Biochemist: The target is a resolvase/invertase-type recombinase catalytic domain-containing protein from Oscillospiraceae: MSATSLPRKRGERMAAPKRVWLYGRIDRGGTNQVLDCQMEYLRCWAKEQGWVIAGETREIRSGISPDRPGLRDVTQAAAEGWMDAVVIKSMTRLCRNYLDTYAYINRLQELGVSLVSIKDQAILTAFTICL

The starting binder is an antibody Fv: VH: EVQLVQSGAEVKKPGASVKVSCKASGYTFTDYWMHWVRQAPGQGLEWIGGILPESGLTIYRRKFQGRVTMTADTSTSTVYMELSSLRSEDTAVYYCARSHRLELDYWGQGTLVTVSS VL: DVQVTQSPSSLSASVGDRVTITCRSSQSLLASRGRQLLSWYLHKPGKAPQLLIYEASNRASGVPDRFSGSGSGTDFTLTISSLQPEDFATYYCMQSFGTPWTFGQGTKVEIK

Structure prediction before any mutation:
């Protein structure tokens, strides 16, 4: 990841994340071997950035429902303060629905955690989404 | 008052497994991560890993991956650590410790595990 | 892996002395919201370790005022302003910035 979408800040600037939690998901019908490849991709990317991996969560599960064990685990780790950011391969790893995805990003920001989406080349922080 | 009470000392032969328990009281068991730390004779402290009791989510130090299993029983407020394929270098005092905001604020009394031929 | 190194490995001191122990990290331990993820523990033989200082500079509940922590980024210090008989022990720093969590090798404080 070489770019940031964050605006320049004044005073206490939001820094690039240093402690990261890796999250991987593939749809039902996938295999642990395919998920292993996704997780290894995330590990390699984090290492290239000089980021410290605090933990990992992985699941084989549909992205349709945002209420799933893997995301609950990530949220609980965020609440404990394990990470500065969650790292995913692409936005579809969170949810297939844009509204659910933005809602989850906002929830992470309430916990002081940003989202890094590698394929989207973005560091995302929460913002209020008016629907 | 937060208390962490561990099971008693164990003597094992190489190749065996050991399962150490840590019973928690005085707080909401499922709200806090539990960790295991060991100290071999003449050595410093070594973090083994941690578990979130509510979901069973675990994080293990790489050197123990494949040999360690941490579990939690929420009905008894007890965490377990099982270490398999024991070697003489696994001889140590094993501590459970609760974390809050990534600091180990309460510790069990320790469990001596001795691995000898 | 993030490593932390303590100095000195041991020291001899008398009751009333000011004692300073340092802990250096292989990389910055500064996390979001200004948190310095470095903690200090006291360990006496036959007893469980005890948390003394969290987030570099905050005393844990029940820890006497003579214990203080300072530092940021990679360099941290534990100070005992006036050593008491019960303070002879081994002290450890620990980083919880990244997994695996790692302890310093320890500093044994012995009576002179």
């Amino acid at each position: 990841m070489s770019a940031t979408s964050l605006p320049r800040k004044r005073g206490e600037r939001m820094a690039a994340p240093k402690r990261v939690w890796l999250y991987g998901r593939i749809d039902r019908g996938g295999t642990n071997q395919v998920l292993d490849c996704q997780m290894e991709y995330l590990r390699c990317w984090a290492k290239e950035q000089g980021w410290v991996i605090a933990g990992e969560t992985r699941e084989i599960r549909s992205g349709i429902s945002p209420d799933r064990p893997g995301l609950r685990d990530v949220t609980q780790a965020a609440a404990e303060g394990w990470m500065d950011a969650v790292v995913i391969k692409s936005m579809t790893r969170l949810c297939r629905n844009y509204l659910d995805t933005y809602a989850y990003i906002n929830r992470l920001q309430e916990l002081g955690v940003s989202l890094v989406s590698i394929k989207d080349q973005a560091i995302l922080t929460a913002f209020t989404i008016c629907l | 008052e937060v208390q962490l009470v561990q099971s008693g000392a164990e003597v094992k032969k190489p190749g065996a497994s050991v399962k150490v328990s840590c019973k928690a009281s005085g707080y909401t068991f499922t709200d806090y991560w539990m960790h295991w730390v060991r100290q071999a004779p003449g050595q410093g402290l070594e973090w083994i890993g941690g578990i979130l009791p509510e979901s069973g989510l675990t994080i293990y130090r790489r050197k123990f991956q494949g040999r360690v299993t941490m579990t939690a029983d929420t009905s008894t407020s007890t965490v377990y650590m099982e270490l398999s394929s024991l070697r003489s270098e696994d001889t140590a005092v094993y501590y459970c410790a609760r974390s809050h905001r990534l600091e180990l604020d309460y510790w069990g009394q320790g469990t001596l595990v001795t691995v000898s031929s | 892996d993030v490593q932390v190194t303590q100095s000195p490995s041991s020291l001899s001191a008398s009751v009333g002395d000011r004692v300073t122990i340092t802990c250096r990290s292989s990389q910055s331990l500064l996390a979001s919201r200004g948190r310095q993820l470095l903690s200090w523990y006291l360990h006496k033989p036959g007893k469980a370790p005890q948390l003394l200082i969290y987030e570099a500079s905050n005393r844990a509940s029940g820890v006497p005022d003579r214990f203080s922590g300072s530092g940021s980024g990679t360099d941290f210090t534990l100070t005992i302003s006036s050593l008491q008989p019960e303070d002879f022990a081994t002290y450890y720093c620990m980083q919880s910035f990244g997994t695996p969590w790692t302890f310093g090798q320890g500093t044994k404080v012995e009576i002179k």

Where do they meet?

Structural biologist: All structures and outcomes here are model predictions, untested by experiment. Numbering is sequential along each chain; H: and L: mark the heavy and light chains, and target residues have no prefix.

H:Trp33, H:His35, H:Ile59, H:Leu102 and L:Trp101 gather around the target's Trp82. CDR-H2 reaches Trp21 and the helical residues Asp73 and Gln76, while CDR-L1 meets Arg19 and Asp84.

Biochemist: What happens in the first trial, with H:E54F, L:S28T and L:T99Y?

Structural biologist: It ranks far lower than the start. Originally H:Glu54 hydrogen-bonds to Gln76, L:Thr99 bonds to the backbone of Ile53 and Ala54, and L:Ser28 has no lasting contact. Bulky rings may disrupt those bonds, but the variant cannot be placed reliably, and no single mutation can be blamed.

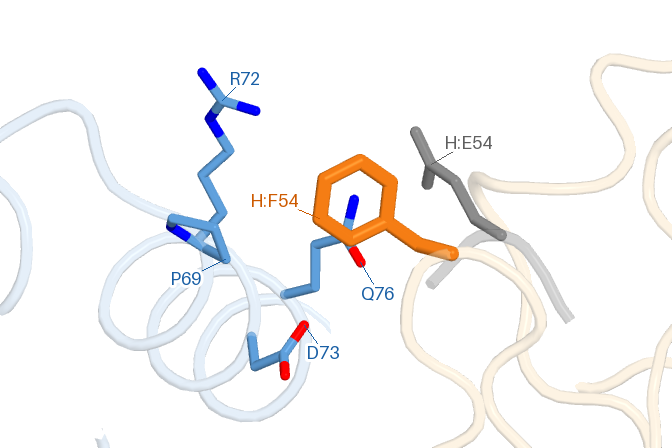
H:E54F, with the old side chain gray, the new one orange, and target Pro69, Arg72, Asp73 and Gln76 blue. Here and below, any dashes link polar atoms that lie close in one sampled model; only those that persist from model to model count as bonds in the text.

Biochemist: And H:S99N with L:T99W?

Structural biologist: Predicted affinity is far lower than the start's, with no dependable binding geometry. H:Ser99 in CDR-H3 only grazes Glu80, whereas L:Thr99 in CDR-L3 lies against target backbone, where tryptophan may not fit. Either change could be responsible.

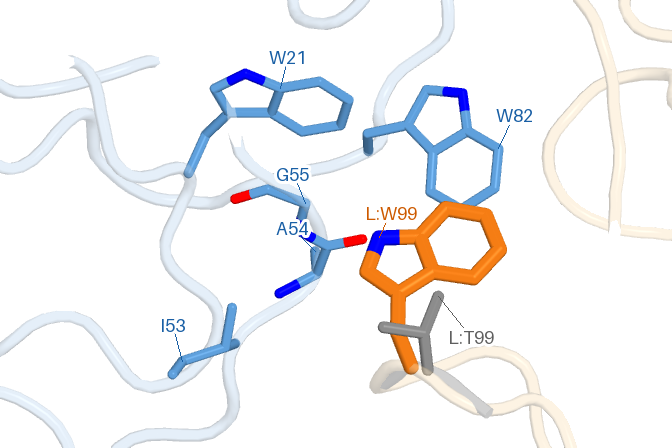
L:T99W overlaid on the starting pose, with target Trp21, Ile53, Ala54 and Trp82.

Biochemist: What about H:E54S and L:F97M?

Structural biologist: They score about level with the start, which stays the best design so far. Serine keeps the bond to Gln76. Methionine keeps phenylalanine's packing against Arg19 and Val52, though not Lys18. Neither original side chain seems essential.

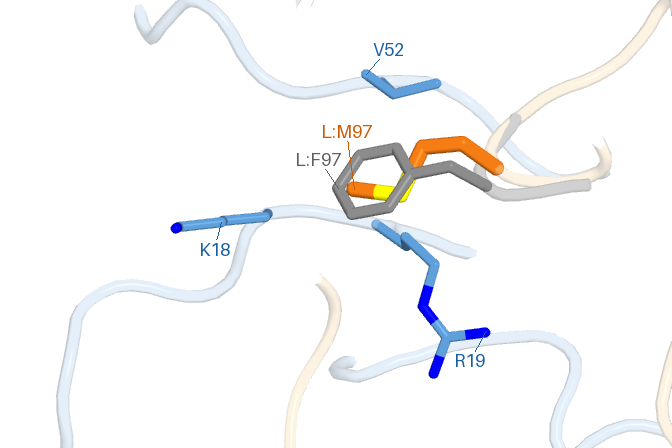
L:F97M beside target Lys18, Arg19 and Val52.

Biochemist: How does L:S32T fare?

Structural biologist: It is expected to hurt. Threonine preserves this CDR-L1 serine's backbone and side-chain hydrogen bonds to Asp84 and adds packing there, so the contacts don't explain the drop.

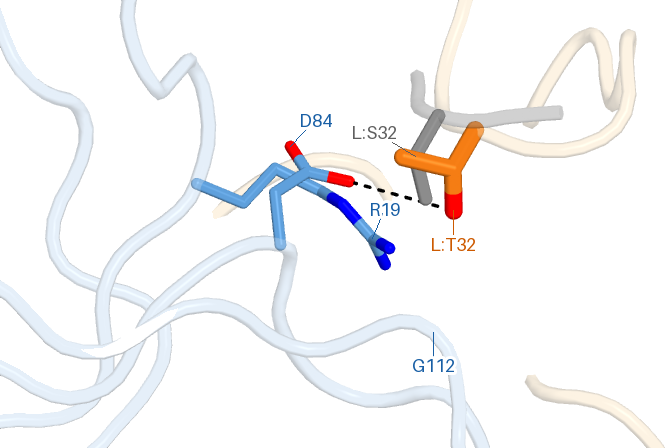
L:S32T with target Arg19, Asp84 and Gly112.

Biochemist: And L:W101Y?

Structural biologist: That scores below the start. Tyrosine still rests against Trp82, but L:Phe97 loses Lys18 and L:Thr99 loses its bond to Ala54. The larger tryptophan ring may help position CDR-L3.

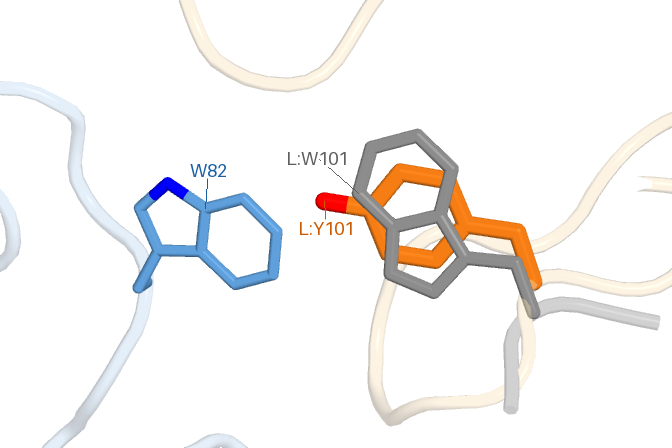
L:W101Y next to target Trp82.

Biochemist: What comes of H:W33A with L:F97W?

Structural biologist: The pair ranks far lower, and its placement is uncertain. Alanine removes the CDR-H1 ring that covers Trp21, Glu80 and Trp82, while tryptophan enlarges the side chain facing Lys18, Arg19 and Val52. Lost packing and crowding are both plausible.

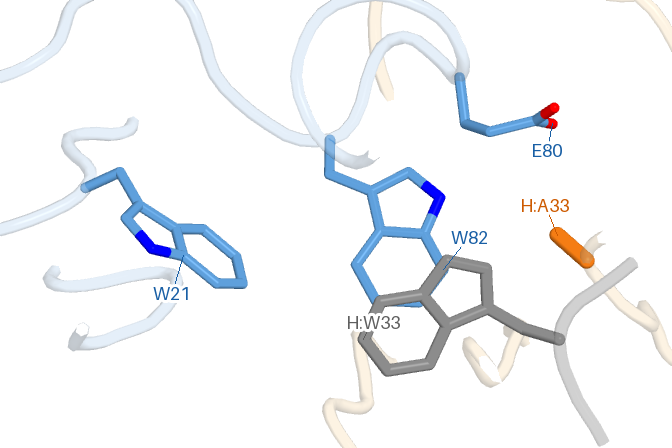
H:W33A with target Trp21, Glu80 and Trp82.

Biochemist: How about H:E54Y, H:S99K and L:F97E?

Structural biologist: They score far below the start. The mutations replace Gln76's bonding partner, put a long cation near Glu80, and swap the ring against Lys18, Arg19 and Val52 for a carboxylate. The charges look complementary, yet no convincing complex emerges, leaving the cause unresolved.

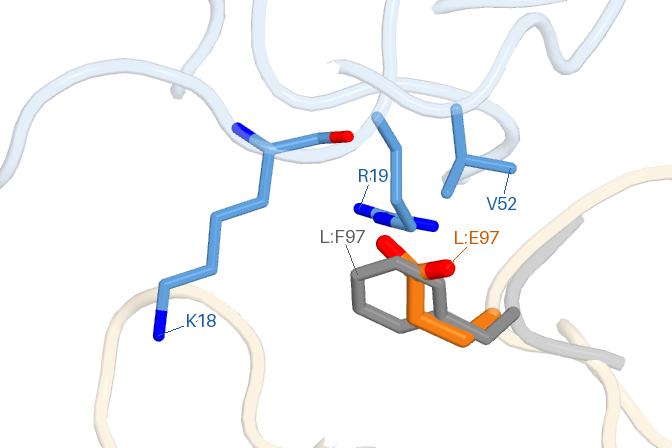
L:F97E overlaid on the starting pose, with target Lys18, Arg19 and Val52.

Biochemist: What does L:A31R do?

Structural biologist: It is expected to hurt greatly. The small alanine sits against Arg19. Arginine could bring both crowding and charge repulsion, although there is no trustworthy structure to confirm that.

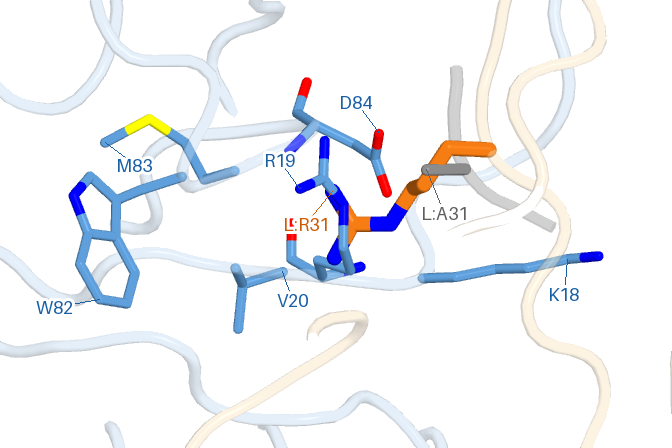
L:A31R overlaid on the starting pose, with target Lys18, Arg19 and Asp84.

Biochemist: And L:T99N?

Structural biologist: Predicted affinity is higher, making this the best design so far. Asparagine only brushes Ile53 and Ala54, giving up threonine's bonds to their backbone. L:Ala31 also loses Arg19, and L:Phe97 loses Val52. However, L:Ser32 gains packing against Asp84 and a bond to Gly112's backbone, and L:Arg33 bonds to Gln109's backbone. The benefit may therefore be indirect, through CDR-L1 settling differently.

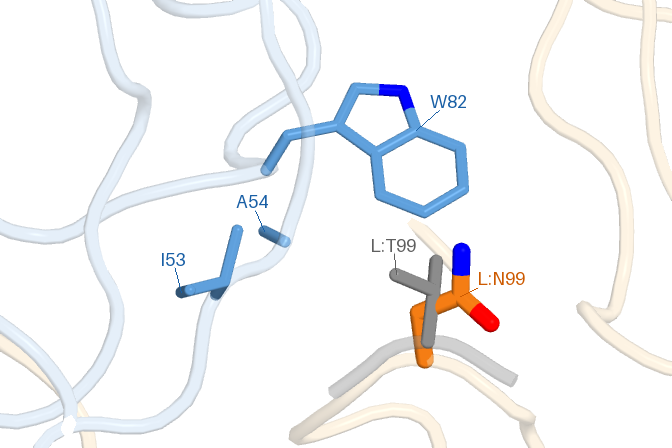
L:T99N with target Ile53, Ala54 and Trp82.

Biochemist: On that background, what about H:W33M and H:E54V?

Structural biologist: The design ranks lower. Methionine keeps tryptophan's contact with Trp82 but not Glu80, and valine cannot make glutamate's hydrogen bond to Gln76. H:Leu102's backbone bond to Glu80 also disappears, suggesting poorer contact along the helix.

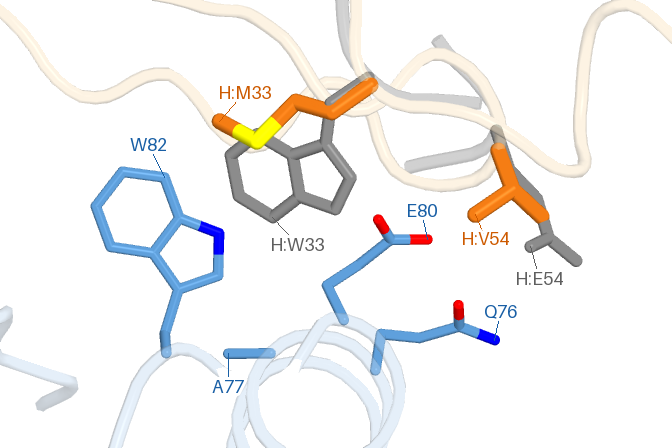
H:W33M and H:E54V with target Gln76, Ala77, Glu80 and Trp82.

Biochemist: And H:R101K with H:E103R?

Structural biologist: This pair scores above the best design so far and is carried forward. Lysine retains arginine's bonds to Ala79's backbone and, through its own backbone, to Glu80. Neither residue at H:103 steadily touches the target. L:Phe97 trades Lys18 for Pro17 and Val52, while L:Arg35 approaches the similarly charged Arg19. A more positive CDR-H3 may suit Glu80, but the mutations' effects aren't separated.

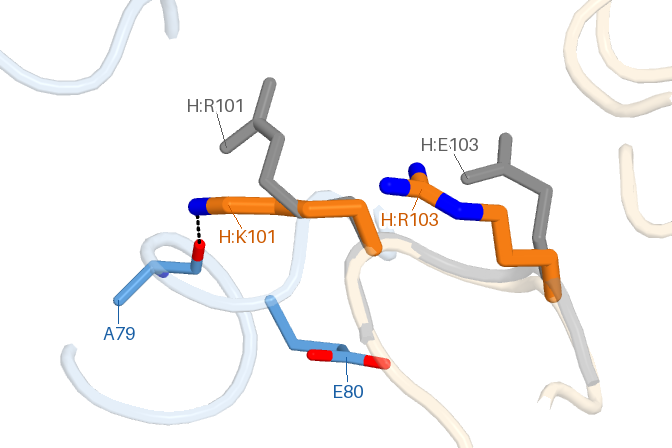
H:R101K and H:E103R with target Ala79 and Glu80.

Biochemist: What follows from H:W33F, H:H100N and L:P100A?

Structural biologist: Together they are expected to help, and all three are kept. Phenylalanine covers Ala77, Glu80 and Trp82, as tryptophan does in the preceding design. H:Asn100, like histidine, skims Glu80, and L:100 still has no stable contact. Gln76 now bonds to H:Thr30's backbone instead of H:Glu54, and L:Ser28 and L:Phe97 reach Ala16. That suggests an adjusted fit, attributable only to the set.

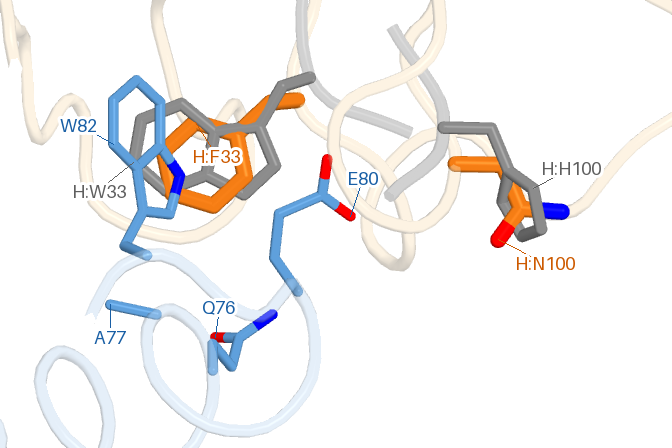
H:W33F and H:H100N with target Gln76, Ala77, Glu80 and Trp82.

Biochemist: How does H:F33L compare?

Structural biologist: Its predicted affinity is far lower, with no well-defined arrangement on the target. Leucine is hydrophobic too, so packing against Ala77, Glu80 and Trp82 appears to depend on a broad, flat ring.

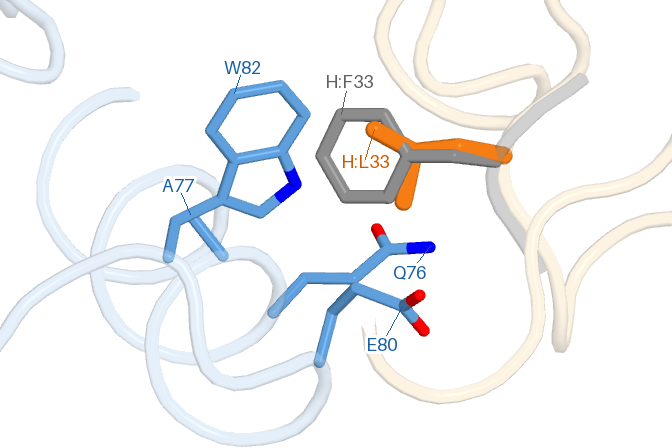
H:F33L beside target Gln76, Ala77, Glu80 and Trp82.

Biochemist: What about H:L57M, H:N100D and L:W101F?

Structural biologist: They rank lower than the best design so far. Methionine keeps leucine's contacts with Trp21 and Asp73, and phenylalanine still meets Trp82. However, aspartate puts a negative charge beside Glu80, and L:Ser28 and L:Phe97 lose Ala16. Repulsion or the smaller ring could contribute.

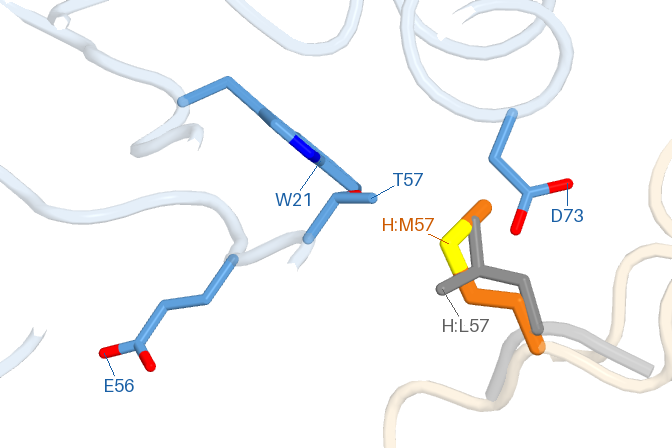
H:L57M with target Trp21, Glu56, Thr57 and Asp73.

Biochemist: And H:S55N, H:L57F and L:R33H?

Structural biologist: That combination is expected to hurt. H:Asn55 still bonds to Asp73, and H:Phe57 still meets Trp21 and Asp73. L:His33 stays against Gly112, bonding to its backbone instead of Gln109's. Gln76 switches back from H:Thr30 to H:Glu54, H:Phe33 loses Ala77, and L:Ser28 loses Ala16, so the earlier adjustment may be partly undone.

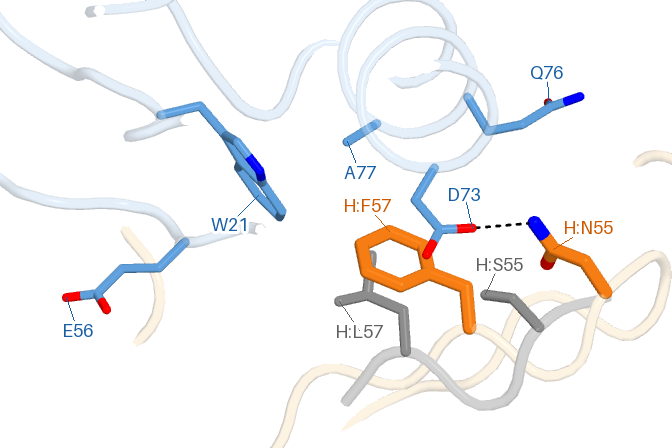
H:L57F and H:S55N with target Trp21, Asp73, Gln76 and Ala77.

Biochemist: What does H:F33D do?

Structural biologist: It scores far below the best design so far and cannot be positioned with confidence. Aspartate presumably forfeits the ring's packing against Ala77, Glu80 and Trp82, and may also repel Glu80.

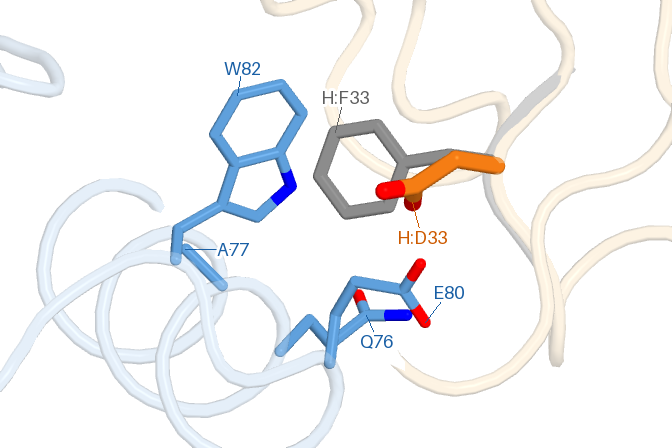
H:F33D overlaid on the earlier pose, with target Gln76, Ala77, Glu80 and Trp82.

Biochemist: Which design is best overall?

Structural biologist: The one carrying H:W33F, H:H100N, H:R101K, H:E103R, L:T99N and L:P100A. It ranks far higher than the start, and its interface is confidently predicted.

Its sequence is: VH: EVQLVQSGAEVKKPGASVKVSCKASGYTFTDYFMHWVRQAPGQGLEWIGGILPESGLTIYRRKFQGRVTMTADTSTSTVYMELSSLRSEDTAVYYCARSNKLRLDYWGQGTLVTVSS VL: DVQVTQSPSSLSASVGDRVTITCRSSQSLLASRGRQLLSWYLHKPGKAPQLLIYEASNRASGVPDRFSGSGSGTDFTLTISSLQPEDFATYYCMQSFGNAWTFGQGTKVEIK

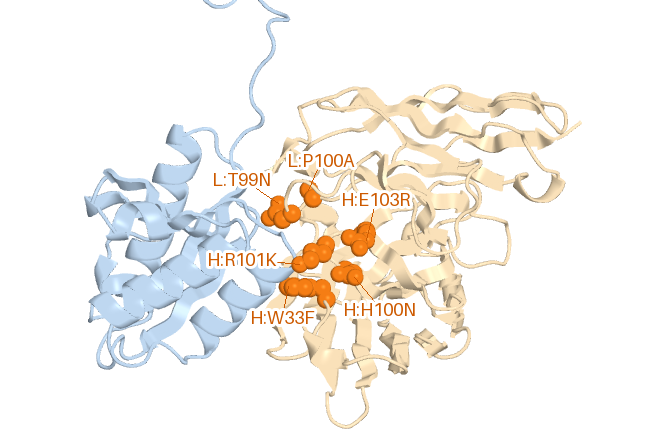
The final complex, with the target pale blue, the binder pale orange, and side chains differing from the start as orange spheres.

Biochemist: So what does this target want from a binder?

Structural biologist: The predictions favor enclosing Trp82 with an aromatic ring at H:33 and tryptophan at L:101, alongside H:His35, H:Ile59 and H:Leu102. H:Leu57 covers Trp21, and L:Phe97 covers Ala16, Pro17 and Arg19.

Around that packing, they favor hydrogen-bonding partners: H:Ser55 for Asp73, H:Lys101 for Ala79 and Glu80, L:Ser32 for Asp84, L:Arg33 for Gln109's backbone, and L:Asn99, which bonds to Ile53's backbone in the final model.

They disfavor nonaromatic residues at H:33, arginine at L:31, threonine at L:32 and smaller rings at L:101. Bulky rings at L:99 and negative charge at H:100 also look unfavorable, though that evidence comes only from combined mutations.